Reshaping a minibinder against a bacterial Aha1-like domain

The binder covered a patch of its target where aromatic side chains from strands and loops lay beside a helix, bordered by loops bearing acidic residues. The target was an Activator of Hsp90 ATPase homologue 1/2-like C-terminal domain-containing protein from Micrococcales. All structures and binding effects described here were computed, and none was tested experimentally.

Target sequence: MTTTNEPAVIDDAAFQVTRTIRIAAPRERVWAALTEEDLIARWFPQRASLPDAHAGTEGTFTFDGYGDIPVRVDESEEPHVFAYTWGTPGEPLAPDNSTQVRFTLAADGDATVLTVVETGFERLADPSGAMRGNREGWTSELDKLVAFAEAGVAAGSPTS

Starting binder, 63 residues: SVDRIKRIIRKYAYDYYPTLEEFLESIKDDETVEEVIERLKKYLKKNRFNPMDAYRLLKKARQ

In silico complex, binder last:
Amino acid sequence: MTTTNEPAVIDDAAFQVTRTIRIAAPRERVWAALTEEDLIARWFPQRASLPDAHAGTEGTFTFDGYGDIPVRVDESEEPHVFAYTWGTPGEPLAPDNSTQVRFTLAADGDATVLTVVETGFERLADPSGAMRGNREGWTSELDKLVAFAEAGVAAGSPTS
Amino acid sequence: SVDRIKRIIRKYAYDYYPTLEEFLESIKDDETVEEVIERLKKYLKKNRFNPMDAYRLLKKARQ
């Protein structure tokens, strides 16, 4: 049983940022926190618009003071895999202004092991800087996801 | 203040984004805080900063 999650790490050769964490909550709760717009906004952007979590669905993540980040769902296999491309405010998604984020969820008894992999940094203007920033970002934001998901379990949320 | 914003930007330039040094050097003595922040926001978009980095930098600058 792990009580402290390790920070995200950079794979320089692959231009990837990765993190694996354990969340003391069932996959269904973690899945909802990744895919439902009101719940995404509890741990990640200040506001999310995502009408559903099907592949091809377009949405936005709003970061207050910066702008609306376009999002397109790339993969969705509930409750195992959720992946999307996200880009730059005010621009259509393109390979040189976006990266891909892929979450995988595995059950570990009553808990969830979540892995995030972000790719595509090699096409950005400053891949190393972006990877360092996203390492810090996934470290801090996924800790907020853990706290959010686990608090719902502690508050007596019904299991399925 | 503008001086505080300059210190915040310098830290990010050294740690993450050397191109922020160009923005830092462009700040005029007579610019207001609001003008600097608005120009910073446009600069971050133009240079395709990661949105978490952009959000954090702008949030710190506005404090």

Each mutant was compared with the parent sequence, meaning the best design up to that point.

The first mutant had glutamine in place of Arg48, a binder loop residue that formed a salt bridge with the target's Asp96, hydrogen-bonded to its backbone and touched Asn97. Tighter binding was computed, and the substitution was kept. Glutamine gave up the salt bridge but bonded to the backbones of both Asp96 and Ala125, suggesting that a neutral amide suited this site.

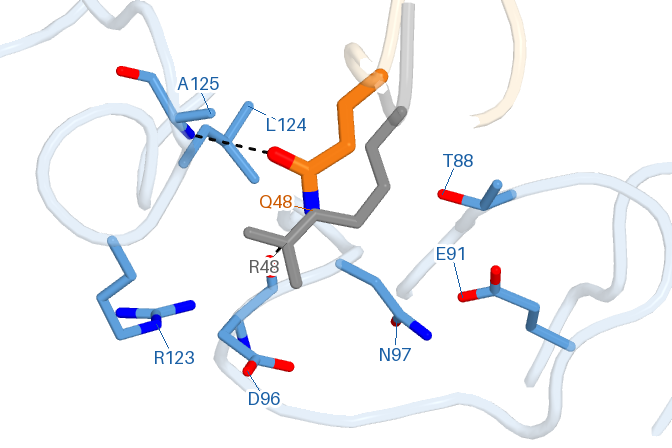
Glutamine in place of Arg48 near the target's Asp96 and Ala125, with the old side chain gray, the new one orange and target residues blue. The close-ups each come from a single predicted structure, whose polar contacts are dashed; the text counts only contacts that most of the models share.

Next came threonine in place of Asp53, which rested on the target's Gly133 from the binder's fourth helix. Predicted affinity rose, and this mutant became the parent sequence. Threonine hydrogen-bonded to the Gly133 backbone, probably because its hydroxyl could act as a donor where a carboxylate could not.

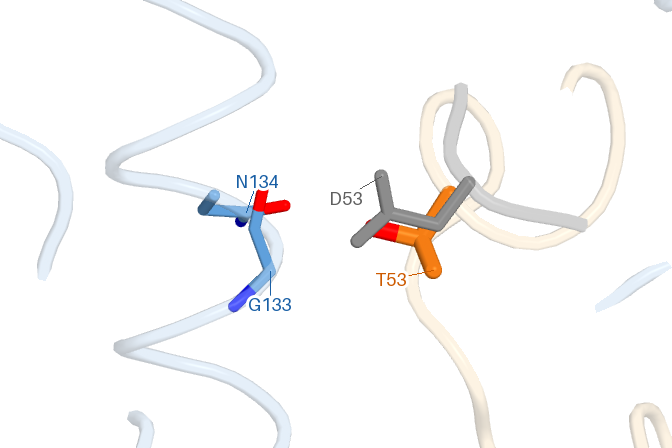
Threonine in place of Asp53, with the target's Gly133 and Asn134.

A double mutant put valine in place of Phe49 and threonine in place of Asn50. In this loop, the Phe49 backbone had bonded to the target's Tyr66, while Asn50 touched Gly133 and bonded to Asn134. With both introduced, modelled binding improved greatly, and both were carried forward. Val49 only grazed Tyr66, and Thr50 kept the Asn134 bond while reaching Ala130. The binder's Lys45 moved from the target's Tyr66 toward Glu91 and bonded to the Pro89 backbone. The loop may have seated better, though neither substitution could be credited alone.

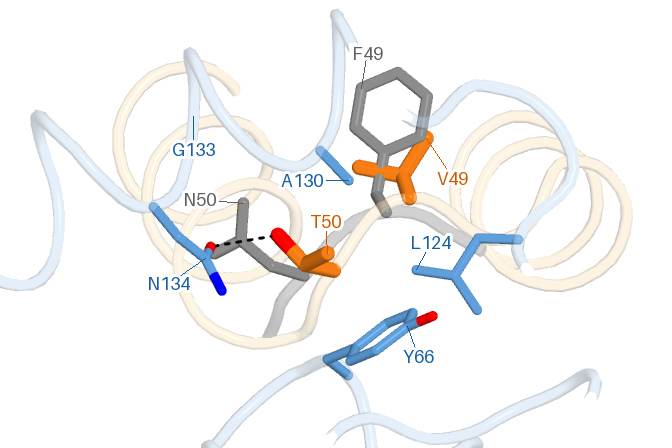
Valine in place of Phe49 and threonine in place of Asn50, with the target's Tyr66, Ala130 and Asn134.

Phenylalanine in place of Tyr16, in the first helix, was paired with alanine in place of Tyr55, in the fourth. Tyr16 had lain along the target's Arg132, Gly133 and Glu136, bonding to the glutamate, while Tyr55 touched Phe63 and bonded to Gln46. Binding was expected to be much weaker than the parent's. Both side-chain hydrogen bonds vanished with the hydroxyls, a plausible but shared cause.

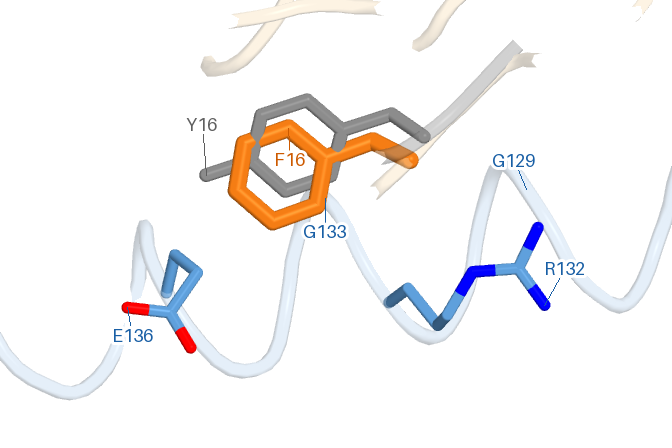
Phenylalanine in place of Tyr16, with the target's Arg132, Gly133 and Glu136.

Arginine was tried in place of Tyr17, a loop residue that covered the target's Asp126, Gly129 and Ala130 and bonded to the Ala130 backbone. This mutant bound far less tightly in the prediction. Arginine scarcely reached Asp126, and the binder shifted, pulling its Tyr16 off the target's Arg132. A flat ring apparently fitted these small residues better than a flexible, charged chain.

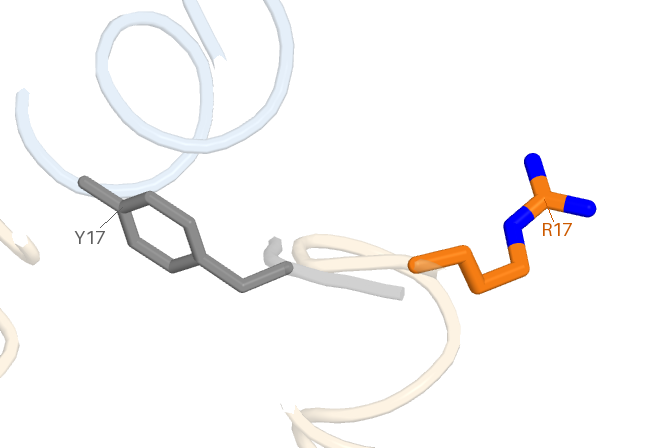
Arginine in place of Tyr17, with the old binder laid onto the new pose.

Another mutant had leucine in place of Val49, which only brushed the target's Tyr66. The computed result was weaker binding. Leu49 restored the backbone bond to Tyr66, and the binder's Lys45 swung back to that tyrosine, leaving Pro89 and Glu91. The larger side chain may have unsettled the loop, though the contacts gave no clear explanation.

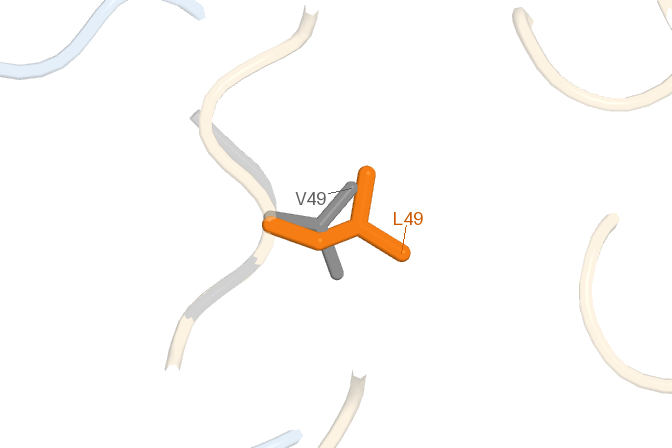
Leucine in place of Val49.

Leucine was then put in place of Tyr55, the partner of the target's Gln46 and Phe63. Predicted affinity fell. Leucine still met Phe63 but lost Gln46, implying that this position needed reach and a polar tip as well as hydrophobic bulk.

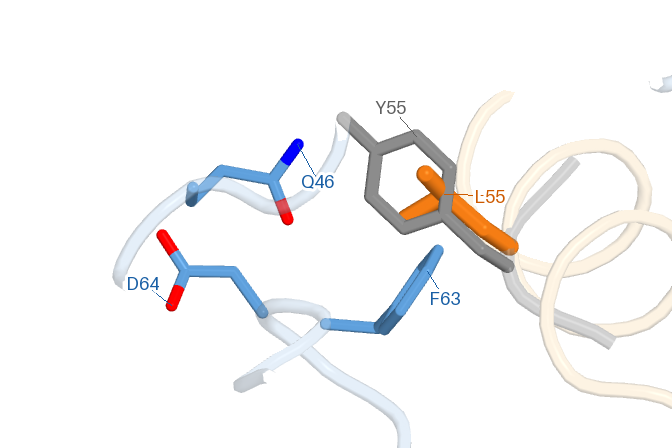
Leucine in place of Tyr55, with the target's Gln46, Phe63 and Asp64.

Leucine also went in place of Met52, which extended from the fourth helix among the target's Phe44, Trp86, Asn134, Gly137 and Trp138. Once it was introduced, modelled binding weakened sharply. Leucine traded Asn134 and Trp138 for Phe63 and Glu141. Its branched shape probably could not follow methionine into this aromatic pocket.

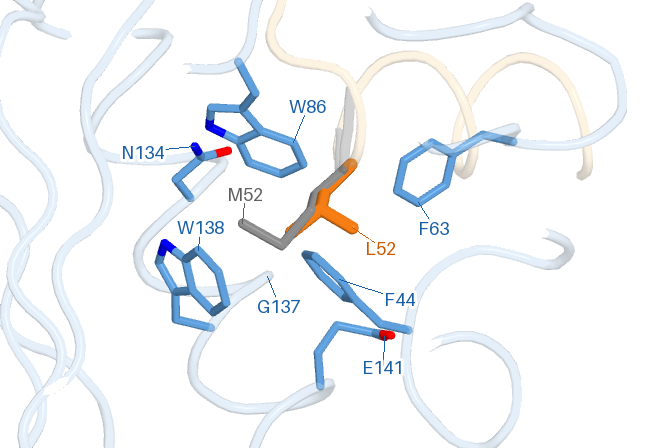
Leucine in place of Met52, with the target's Phe44, Trp86 and Trp138.

Phenylalanine in place of Tyr16, the partner of the target's Glu136, returned alongside alanine in place of Glu35, a third-helix residue with no lasting target contact. Binding was expected to be weaker than the parent's. The ring kept its packing but lost the Glu136 bond. That loss was the likelier cause, although an effect of Ala35 could not be excluded.

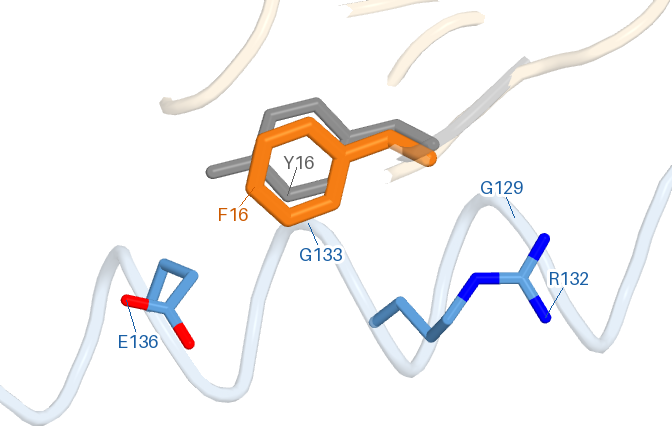
Phenylalanine in place of Tyr16, with the target's Gly129, Arg132 and Glu136.

The next mutant combined asparagine in place of Lys45 with methionine in place of Pro51. From the third helix, Lys45 had reached the target's Thr88, Pro89 and Glu91, while Pro51, early in the fourth, nestled against Phe63, Ile69 and Trp86. The mutant was predicted to bind much less tightly. Asparagine made only glancing contacts. Methionine touched more aromatic residues, but the binder's Tyr55 lost its packing on the target's Gln46. Lost reach, added bulk or both may have been responsible.

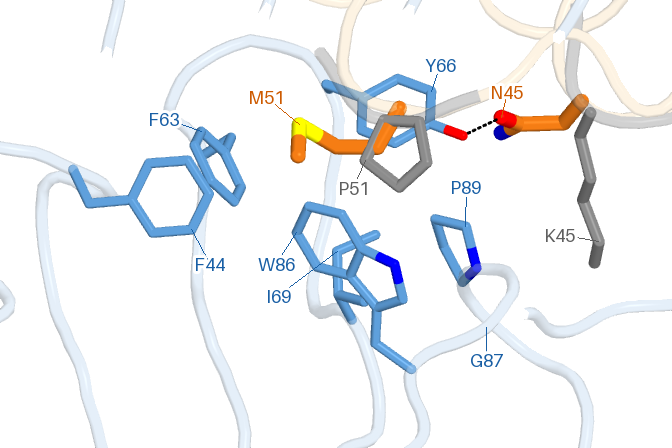
Asparagine in place of Lys45 and methionine in place of Pro51, with the target's Phe63, Trp86 and Pro89.

Serine in place of Ala54 came with asparagine in place of Arg56, both in the fourth helix. Ala54 had touched the target's Tyr66, while Arg56 lay against Glu136 and bonded to the Gly133 backbone. Computed binding was essentially unaltered, and the parent sequence stayed. Serine retained Tyr66 and asparagine made no persistent contact, so the arginine seemed dispensable, unless serine compensated.

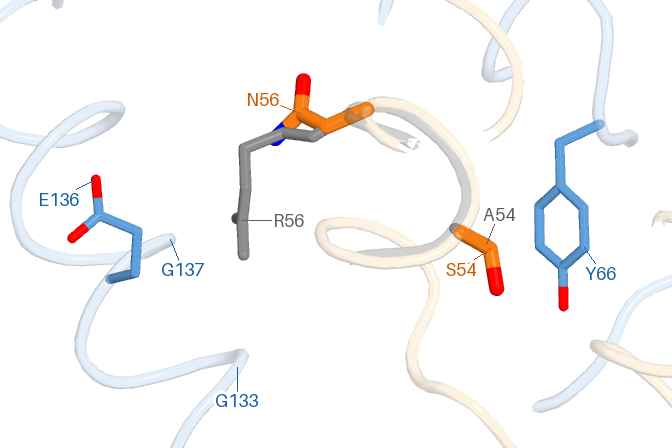
Serine in place of Ala54 and asparagine in place of Arg56, with the target's Tyr66, Gly133 and Glu136.

Glutamate in place of Gln48 was combined with isoleucine in place of Leu58. Gln48 had bonded to the target's Asp96 and Ala125 backbones, and Leu58 had rested on Tyr66. The predicted loss of affinity was large. Isoleucine kept Tyr66, but glutamate lost both bonds, plausibly because it lacked a donor and brought negative charge near Asp96. The isoleucine may also have contributed, since the nearby binder residue Arg62 lost its bond to the target's Gly65.

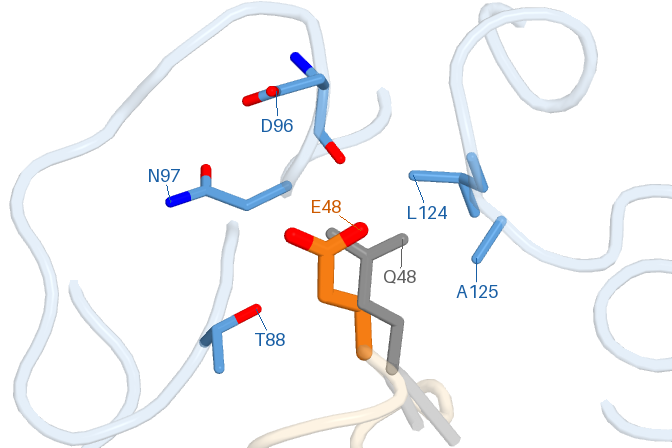
Glutamate in place of Gln48, with the target's Asp96 and Ala125.

Histidine was tried alone in place of Gln48, the link to those same two target backbones. With it introduced, modelled binding stayed about the same, and glutamine was retained. Histidine kept the Asp96 bond, exchanged Ala125 for a bond to Glu91 and touched Thr88 and Asn97. Another largely neutral donor could apparently serve here.

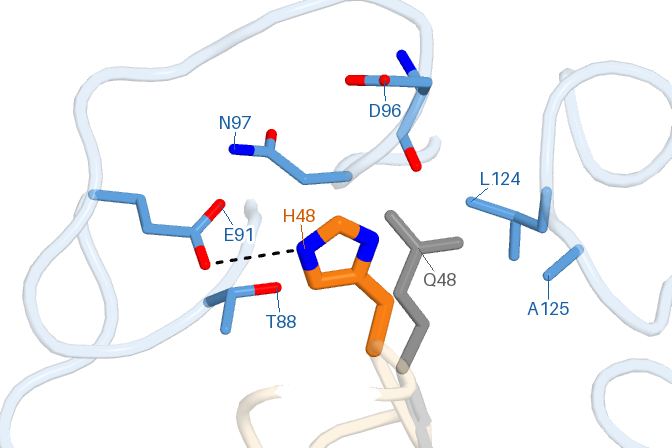
Histidine in place of Gln48, with the target's Thr88, Glu91 and Asp96.

Serine in place of Tyr17 was joined by glutamate in place of Arg56. The tyrosine had spanned the target's Asp126, Gly129 and Ala130, and the arginine had met Gly133 and Glu136. Binding was expected to fall far below the parent's. Serine held only a bond to Asp126, while glutamate sat close to the target's Glu141. Lost ring packing and charge repulsion were both plausible causes.

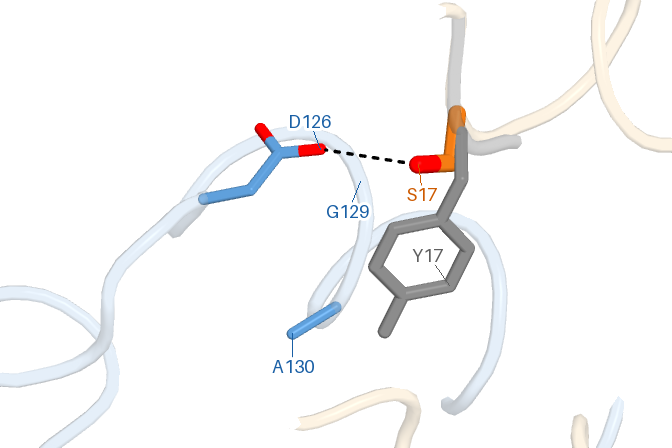
Serine in place of Tyr17, with the target's Asp126, Gly129 and Ala130.

Leucine went in place of Pro51, which fitted against the target's Phe63, Ile69 and Trp86. This mutant was predicted to bind far less tightly. Its position on the target was too uncertain to assign contacts. Proline's compact ring may have both filled a tight space and steadied the start of its helix.

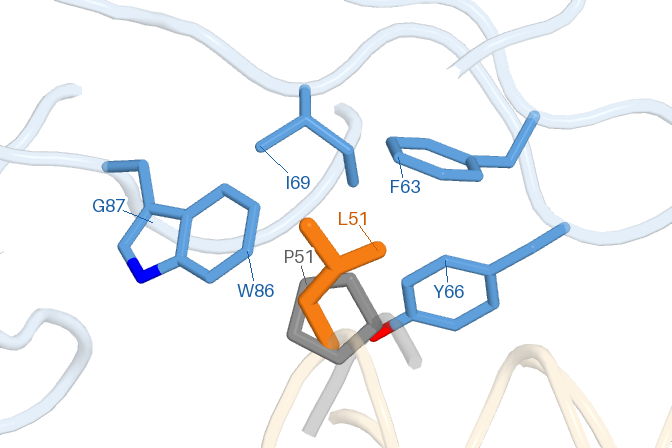
Leucine in place of Pro51, with the target's Phe63, Ile69 and Trp86.

Leucine in place of Gln48 was paired with phenylalanine in place of Val49. The glutamine had bonded to the target's Asp96 and Ala125, and the valine had skimmed Tyr66. Much weaker binding was computed. Leucine touched Thr88 and Asn97 without hydrogen bonding, and phenylalanine hardly engaged Tyr66. The missing donor and the added loop bulk may each have cost something.

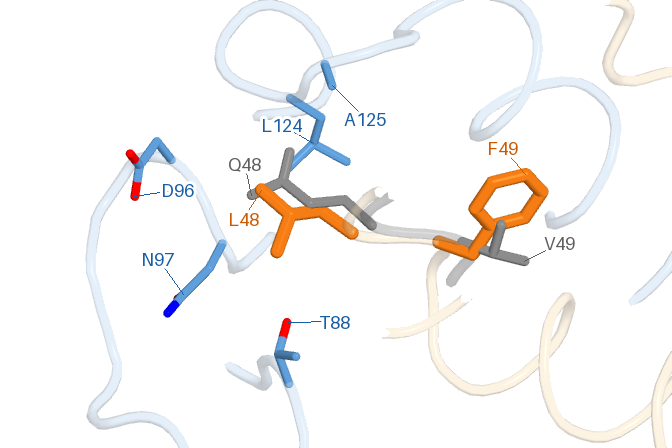
Leucine in place of Gln48 and phenylalanine in place of Val49, with the target's Thr88, Asp96 and Asn97.

The best design overall carried Gln48, Val49, Thr50 and Thr53. It had a confidently modelled interface and was predicted to bind far better than the starting binder.

Final sequence: SVDRIKRIIRKYAYDYYPTLEEFLESIKDDETVEEVIERLKKYLKKNQVTPMTAYRLLKKARQ

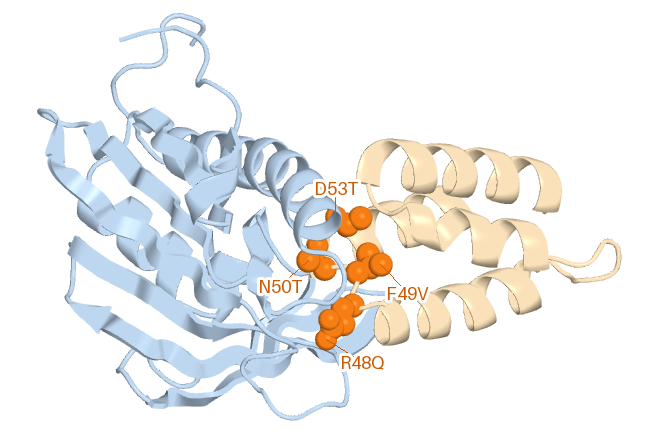
The final complex, with the target pale blue, the binder pale orange and the side chains that differ from the start as orange spheres.

For this target, the predictions favored compact proline at binder position 51 and unbranched methionine at 52 against the aromatic patch. Around that core they favored tyrosines, at 17 to cover the target's Gly129 and Ala130, at 55 to reach Gln46 and probably at 16 to bond with Glu136. Position 48 suited a neutral hydrogen-bond donor, 49 a small valine and 53 threonine, while Thr50 and Lys45 were supported only by paired changes. The predictions argued against leucine at 49, 51, 52 or 55, against removing the tyrosine rings or hydroxyls and, less certainly, against acidic side chains at 48 or 56, near the target's own carboxylates.